# Nanobody variants against D-ribose pyranase

The target is D-ribose pyranase from Corynebacterium.

Target sequence: MRKQGILNPELTWAISRLGHTDTFAIGDCGLPLPDGVKVIDLSLVFGVPSFADVARAILNEVVVEAVAIADSTPREIRELLPNVPVRETTHETLKNRLAECRFIVRTGETTPFANAIFRSGVAF

Starting nanobody, numbered sequentially along the chain: QVQLVESGGGLVQAEGSLRLSCLVSGDTFSDAAMGWYRQAPGKQREFVARITSLGYTNYADSVRGRFTISKDNSKKTLYLQMGSLQPEDTAVYYCRLYYNEDYWGQGTQVTVSS

Predicted complex (target, then binder):
Amino acid sequence: MRKQGILNPELTWAISRLGHTDTFAIGDCGLPLPDGVKVIDLSLVFGVPSFADVARAILNEVVVEAVAIADSTPREIRELLPNVPVRETTHETLKNRLAECRFIVRTGETTPFANAIFRSGVAF
Amino acid sequence: QVQLVESGGGLVQAEGSLRLSCLVSGDTFSDAAMGWYRQAPGKQREFVARITSLGYTNYADSVRGRFTISKDNSKKTLYLQMGSLQPEDTAVYYCRLYYNEDYWGQGTQVTVSS
């Protein structure tokens, strides 16, 4: 048993393969998901796990250099993002950019527009 | 304004090969993900392959190992190399660009005879 950190083996595998400038997304339970992108579905029931729970767990292990969000993203979601450059787009553009991601993590979050694309940085 | 034009379809014998091309007009080619879809008669359009701007690829299970997606940024062209073709690969093949809007080509017919 691991001492701490992410328990989900698919998520652990996916984040360990992130290279510099690769992207991944964390999204709410209603986010339309593109074909051909790996989806790590963590949703259990409405609200569980929250976007906050998933973001906290992942950001504790992944260096992020930039974030993209929709201009409609709620303040409570914006406050969870790391202190890095944040770029805003339309929700439609954000959805299309999901096709660029190495993987997408689906949460149980029910807040509309609780979605973010993260660009992986370097620790060194 | 973006336009996608597919070519390279045709009639081919089973176990044969074809290469499809998709020419993209506009400056968006190198920074967006692209993909191939297909639609057989009487069926819904289905995913075939995707390539990201960084060159990462993914394939539908039905084509993995037989088809290869690639792109040439200098020619603004997306490719699908299709090998070991079977009659069930018969379909109209569409290219797709995932940008600020979702763009589709008009399609190219691929027919695989036994």
């Amino acid at each position: 048993m691991r001492k701490q950190g992410i328990l989900n083996p698919e998520l652990t595998w996916a984040i360990s393969r992130l290279g510099h400038t690769d992207t991944f997304a964390i999204g709410d339970c209603g986010l339309p998901l593109p074909d051909g992108v790996k989806v790590i579905d963590l949703s259990l029931v409405f609200g569980v796990p929250s976007f906050a729970d998933v973001a906290r767990a992942i950001l504790n292990e992944v260096v992020v250099e930039a974030v993209a969000i929709a201009d409609s993203t709620p303040r409570e979601i914006r406050e969870l993002l790391p202190n890095v450059p944040v770029r805003e787009t339309t929700h439609e553009t954000l959805k299309n950019r999901l096709a660029e991601c190495r993987f997408i993590v689906r949460t149980g979050e029910t807040t509309p527009f609780a979605n973010a694309i993260f660009r992986s940085g370097v620790a060194f | 304004q973006v336009q996608l034009v597919e070519s390279g379809g045709g009639l081919v014998q089973a176990e044969g090969s074809l290469r499809l091309s998709c020419l993209v007009s506009g400056d968006t080619f190198s920074d967006a993900a692209m993909g191939w879809y297909r639609q057989a008669p009487g069926k819904q359009r289905e995913f075939v392959a995707r390539i990201t701007s960084l060159g990462y690829t993914n394939y539908a299970d039905s084509v993995r190992g037989r088809f290869t997606i690639s792109k040439d940024n200098s020619k603004k062209t997306l490719y699908l190399q299709m090998g070991s073709l079977q009659p069930e690969d018969t379909a109209v093949y569409y290219c797709r660009l995932y940008y600020n809007e979702d763009y589709w080509g008009q399609g190219t017919q691929v027919t695989v005879s036994s």

All structures and binding outcomes here are computed predictions, and none has been measured experimentally.

## Trial 1: Tyr98Trp

Predicted affinity falls sharply with Tyr98Trp. In the starting design, CDR3 Tyr98 rests against Ala99 in a target helix. Tryptophan offers a larger aromatic face, but in this sequence it yields no reliable complex, and the original contact does not explain why.

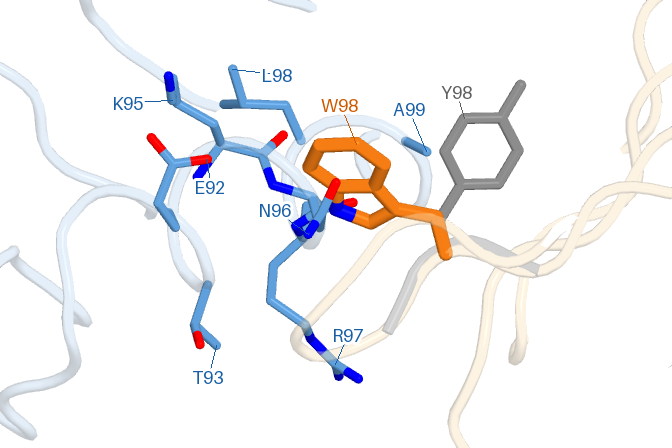
Tyr98Trp near target Asn96 and Ala99, with the old side chain gray, the new one orange and target residues blue. Here and below, any dashes link polar atoms that lie close in one sampled model; the text goes by what most predictions agree on, which may be fewer bonds.

## Trial 2: Leu54Ile

With Leu54Ile, the nanobody is far less likely to bind, by the model. Leu54 in CDR2 only grazes target Thr21, Asp22 and Glu100, yet the variant has no dependable placement. Such light contacts explain little, although isoleucine's branch near the backbone may disturb the loop.

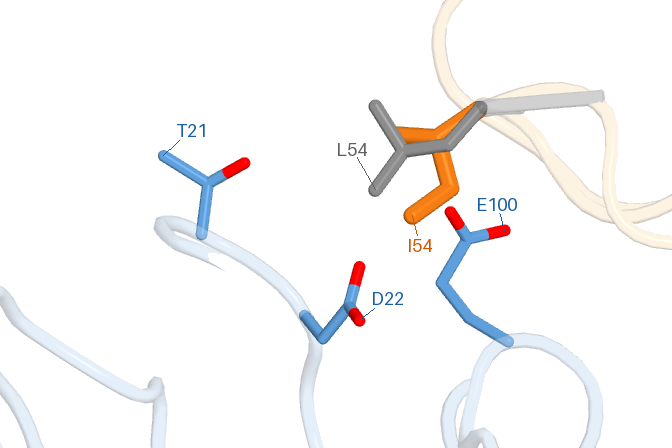
Leu54Ile beside target Thr21, Asp22 and Glu100.

## Trial 3: Thr52Met

Thr52Met causes a large fall in predicted affinity. The short CDR2 threonine lies against Glu100 of the target helix. Methionine leaves the binding arrangement uncertain, perhaps because its long, nonpolar chain fits poorly so close to an acidic residue.

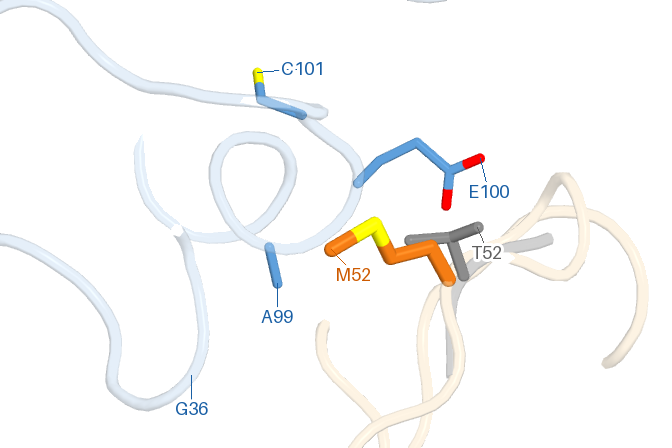
Thr52Met near target Ala99 and Glu100.

## Trial 4: Arg50Lys

Predicted affinity rises with Arg50Lys, and this variant becomes the running best. Arg50 in CDR2 hydrogen-bonds to the backbone of target Gly36 and Ala99, linking a loop and a helix, and presses against both residues and Val37. Lysine keeps the hydrogen bonds but packs only against Ala99. Its compact, positively charged tip may reach the backbone oxygens more comfortably than arginine's broad one.

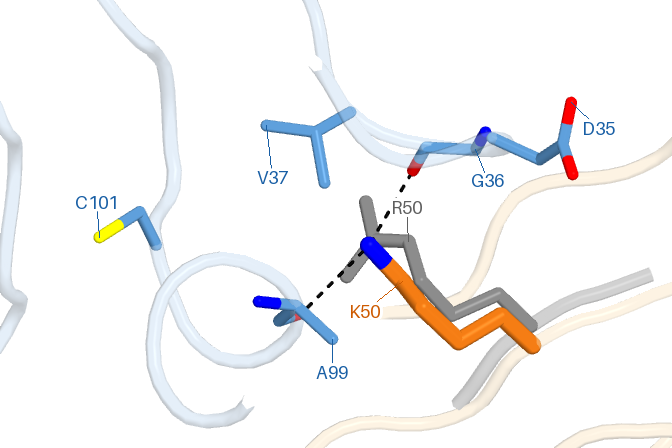
Arg50Lys among target Gly36, Val37 and Ala99.

## Trial 5: Asn58Phe

Asn58Phe makes binding much less likely, by the model. In the running best, CDR2 Asn58 sits against Gly36 in the target loop, whereas the phenylalanine variant finds no convincing position. Glycine presents mostly polar backbone, which probably suits a small amide better than a bulky ring.

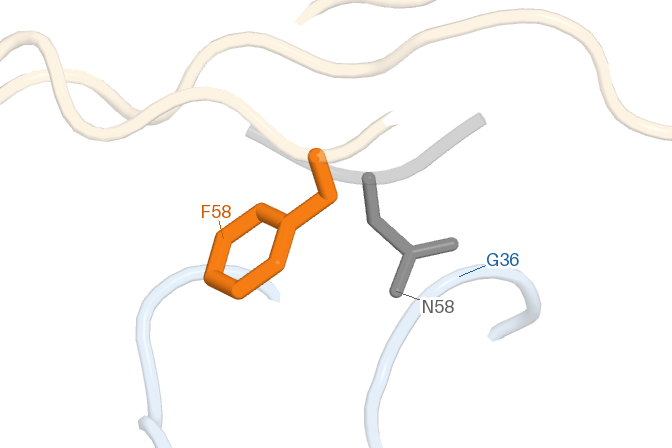
Asn58Phe beside target Gly36.

## Trial 6: Ala33Arg

Predicted affinity drops steeply with Ala33Arg. CDR1 Ala33 meets target Ala99, a close contact between very small side chains. With arginine the complex is no longer well defined, suggesting too little room for a long, charged residue.

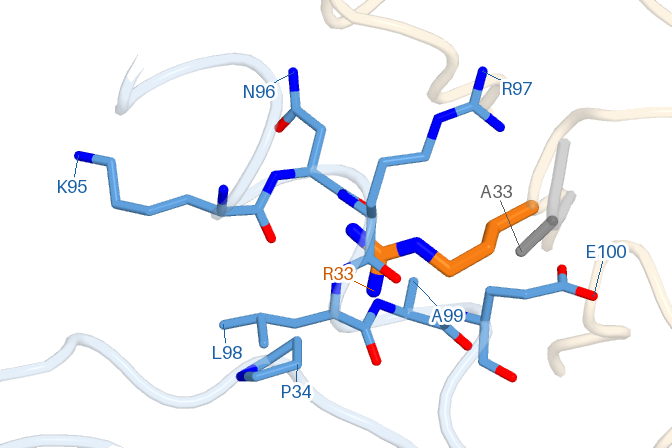
Ala33Arg near target Asn96, Ala99 and Glu100.

## Trial 7: Tyr56Phe

The Tyr56Phe variant is much less likely to bind, by the model. Tyr56 in CDR2 both packs against and hydrogen-bonds to Asp22, on a target strand, and Arg102, in a target loop. Phenylalanine keeps the ring but gives no trustworthy complex. Since only the hydroxyl is removed, its bonds to these charged residues appear important.

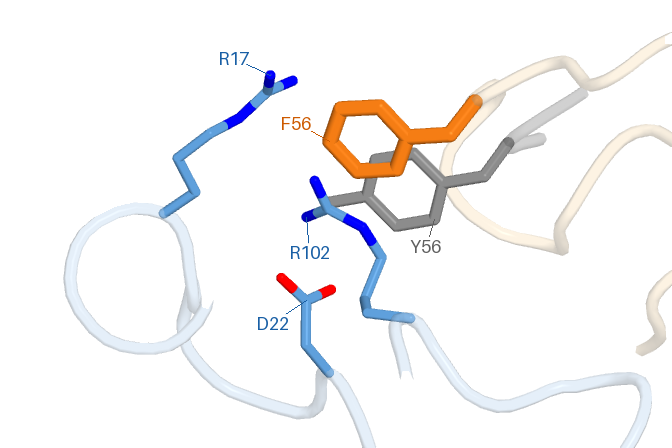
Tyr56Phe beside target Asp22 and Arg102.

## Trial 8: Ser53Ala

Ser53Ala lowers predicted affinity substantially. CDR2 Ser53 hydrogen-bonds to target Glu100 through both its backbone and its side chain. Alanine could supply only the backbone bond, and the variant is not placed reliably, so the hydroxyl probably helps anchor the loop.

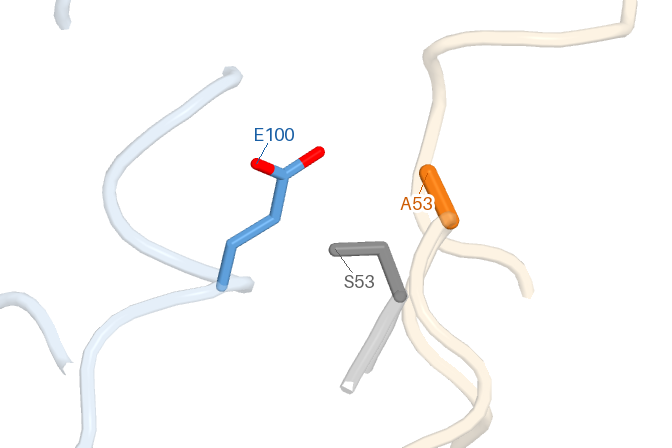
Ser53Ala beside target Glu100.

## Trial 9: Ser53Thr

Predicted affinity also falls far below the running best with Ser53Thr. Threonine retains a hydroxyl that could bond to target Glu100, yet no clear binding arrangement emerges. Its extra methyl group may crowd the site or turn the hydroxyl away.

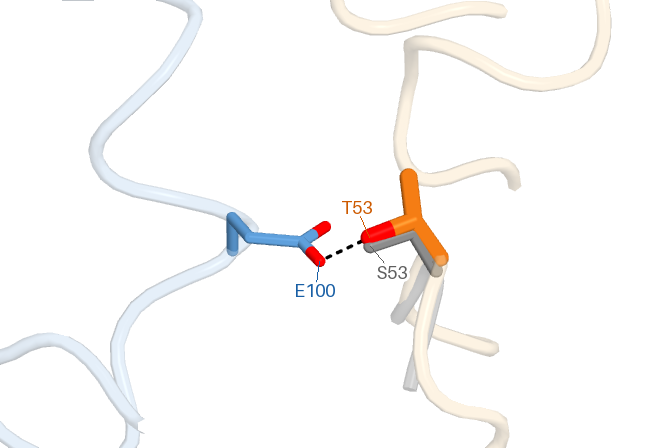
Ser53Thr next to target Glu100.

## Trial 10: Ser53His

By the model, Ser53His leaves the nanobody far less likely to bind. Histidine preserves serine's backbone and side-chain hydrogen bonds to target Glu100 and adds packing against it, while binder Lys50 gains contact with target Gly36. These contacts do not explain the loss, and show that a fuller interface need not mean higher predicted affinity.

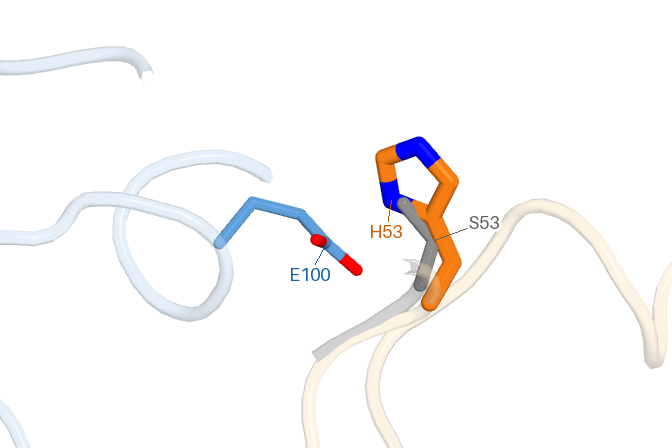
Ser53His with target Glu100.

## Trial 11: Ala33Leu

A large drop in predicted affinity follows Ala33Leu. Leucine is nonpolar, like the alanine that touches target Ala99, but the variant has no settled position on the target. Together with the arginine result, this points to size as the likely constraint.

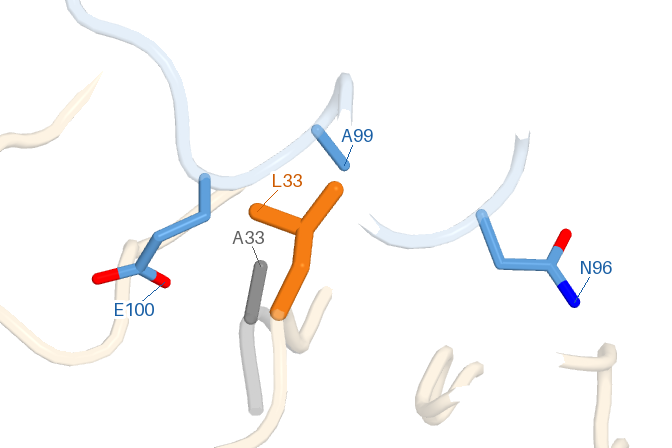
Ala33Leu near target Asn96, Ala99 and Glu100.

## Trial 12: Tyr56Phe + Asn100Gly

Tyr56Phe + Asn100Gly is far less likely to bind than the running best, by the model, and produces no reliable complex. The first change again removes the hydroxyl facing target Asp22 and Arg102. The second may loosen CDR3, where the backbone of Asn100 bonds to target Thr93 and Asn96. Tyr56Phe is already damaging alone, so the effect of glycine cannot be separated.

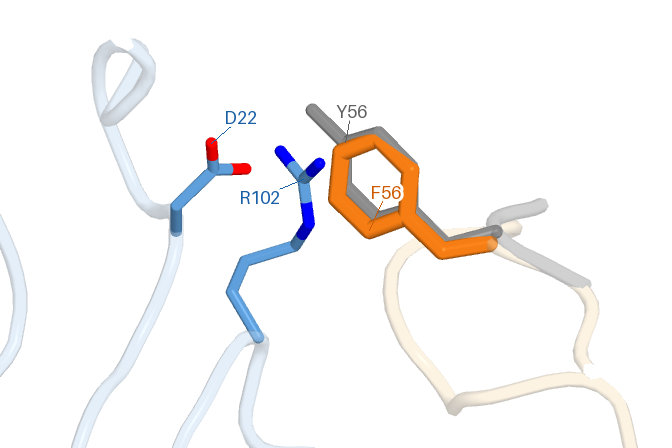
Tyr56Phe beside target Asp22 and Arg102.

## Trial 13: Ser53Asp

Predicted affinity falls heavily with Ser53Asp. A negative carboxylate replaces the hydroxyl that bonds to target Glu100, and the nanobody's placement becomes uncertain. Repulsion between the acids plausibly adds to the site's apparent need for a very small hydrogen-bond donor.

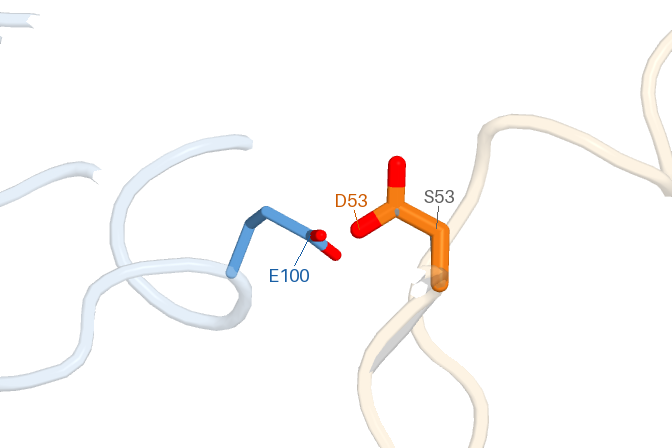
Ser53Asp facing target Glu100.

## Trial 14: Asn58His + Tyr99Asn

Binding becomes much less likely, by the model, with Asn58His + Tyr99Asn. In the running best, Asn58 touches target Gly36, while CDR3 Tyr99 lies against target Arg97 and bonds through its backbone to target Asn96. The variant gives no dependable arrangement. Either a ring crowding the glycine or the loss of an aromatic face beside the arginine could be responsible.

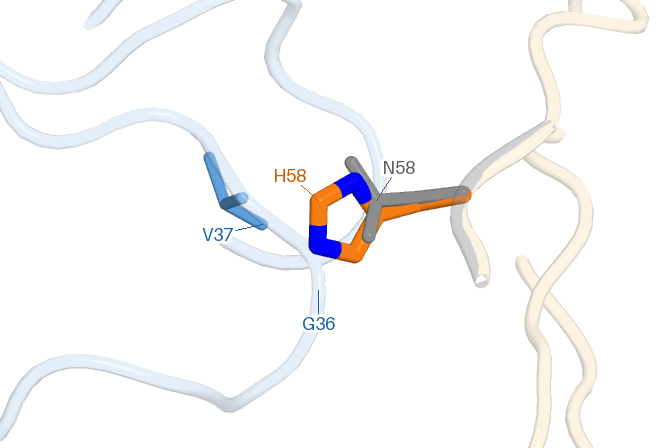
Asn58His near target Gly36 and Val37.

## Trial 15: Tyr98Trp + Asp102Glu

Tyr98Trp + Asp102Glu raises predicted affinity, and both changes join Lys50 in the running best. Trp98 keeps tyrosine's contact with target Ala99 and extends along the helix to Asn96. Glu102 in the binder's CDR3 only brushes target Asn96, as aspartate did, and binder Tyr99 loses its backbone hydrogen bond to that residue.

The wider ring may help, but Tyr98Trp alone sharply lowers predicted affinity in trial 1. Its effect apparently depends on Lys50, Glu102 or both, and neither change in this pair can take sole credit.

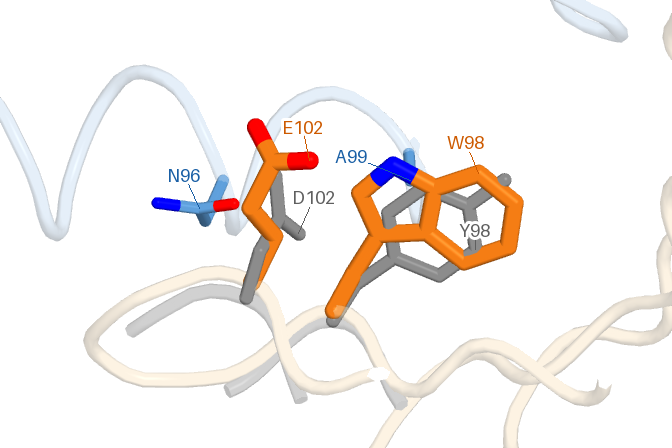
Tyr98Trp + Asp102Glu, with target Asn96 and Ala99.

## Trial 16: Asn100Asp

With Asn100Asp the nanobody is more likely to bind, by the model, and the change is carried forward. Asp100 in CDR3 makes the same backbone hydrogen bond to target Thr93 as asparagine, so this contact does not account for the gain. The negative charge might complement nearby positive residues such as target Arg97, although no direct bond is seen.

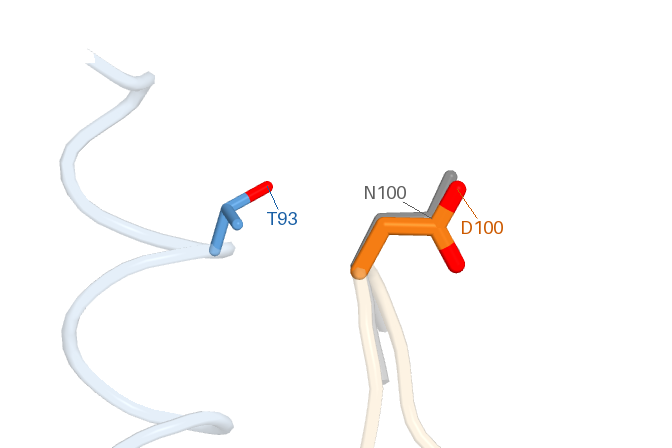
Asn100Asp beside target Thr93.

## Trial 17: Lys50Tyr

Lys50Tyr sends predicted affinity sharply down. In the running best, Lys50 bonds to the backbone of target Gly36 and Ala99 and rests against Gly36. Tyrosine yields no credible complex. A rigid, neutral ring probably cannot bridge these backbone groups as the flexible, positive lysine and arginine do.

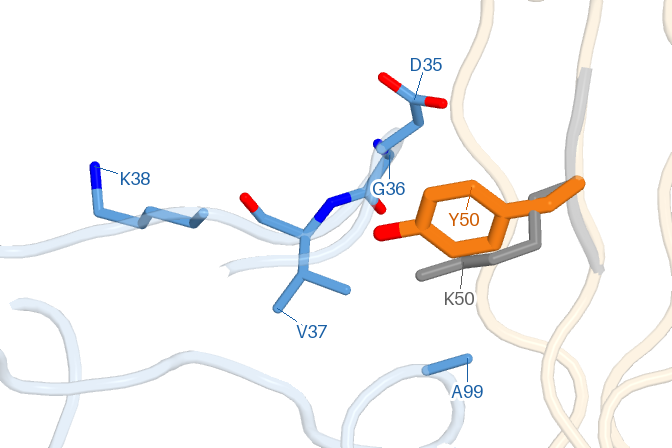
Lys50Tyr among target Gly36, Val37 and Ala99.

## Trial 18: Ala33Ile

The Ala33Ile variant is far less likely to bind, by the model. Ala33 now bonds through its backbone to target Glu100 as well as touching target Ala99. Isoleucine, like arginine and leucine, leaves the complex poorly defined, consistent with added bulk holding CDR1 away from the helix.

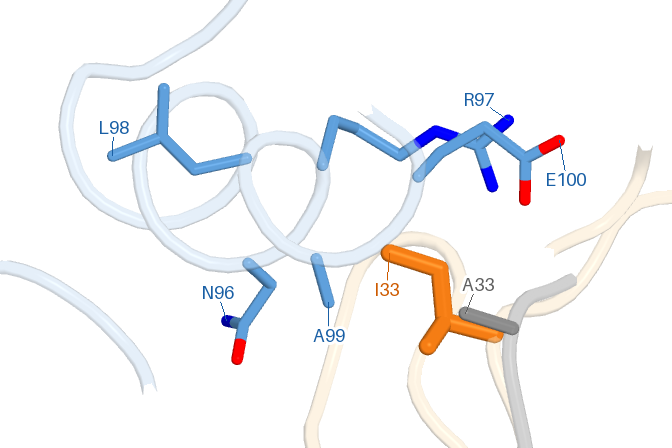
Ala33Ile near target Ala99 and Glu100.

## Trial 19: Ser53Tyr + Tyr56Met

Predicted affinity falls steeply with Ser53Tyr + Tyr56Met, and no reliable placement remains. A large ring replaces the small serine bonded to target Glu100, while methionine removes the ring and hydroxyl that engage target Asp22 and Arg102. Earlier single changes show both positions to be sensitive, so either change could contribute.

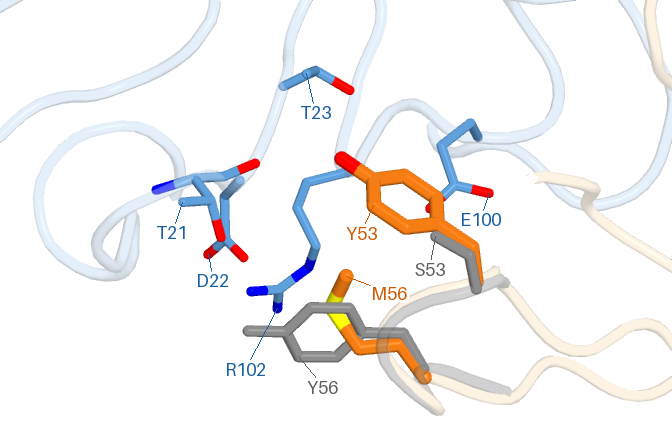
Ser53Tyr + Tyr56Met near target Asp22, Glu100 and Arg102.

## The resulting design

The best design overall carries Arg50Lys + Tyr98Trp + Asn100Asp + Asp102Glu. Its predicted affinity is far above that of the starting nanobody, and its interface is modelled with confidence.

Final sequence: QVQLVESGGGLVQAEGSLRLSCLVSGDTFSDAAMGWYRQAPGKQREFVAKITSLGYTNYADSVRGRFTISKDNSKKTLYLQMGSLQPEDTAVYYCRLWYDEEYWGQGTQVTVSS

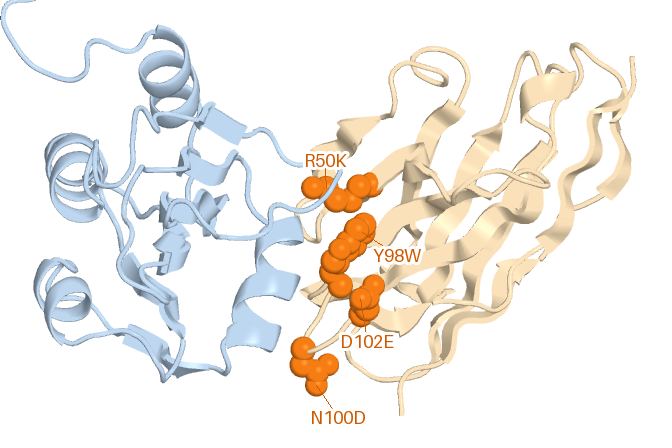
The whole final complex, with the target pale blue, the binder pale orange and side chains that differ from the start as orange spheres.

## What the target wants from a binder

The predictions favor a binder that fits closely against the target helix from Thr93 to Glu100 while reaching the Asp35–Gly36 loop and the Asp22–Arg102 pair. Binder position 33 does best as a tiny alanine against target Ala99. Position 50 suits a flexible, positive donor to the target backbone, preferably lysine. Short, polar Thr52 and Ser53 meet target Glu100, Tyr56 offers a ring and hydroxyl to target Asp22 and Arg102, and compact Asn58 rests on target Gly36.

In CDR3, the predictions favor Trp98 against target Ala99 when Lys50 and Glu102 accompany it, and Asp100 near target Thr93. Binder Tyr99 packs against target Arg97 but is not tested alone. Framework Tyr37 and Phe47 cover target Asp35, and the backbone of binder Asp31 bonds to target Arg97, though these positions are never varied.

The changes to avoid, by the model, are added bulk at binder positions 33, 52 and 58, tyrosine at 50, and loss of the hydroxyl at 56. Even conservative replacements of Ser53 and Leu54 carry a large predicted cost.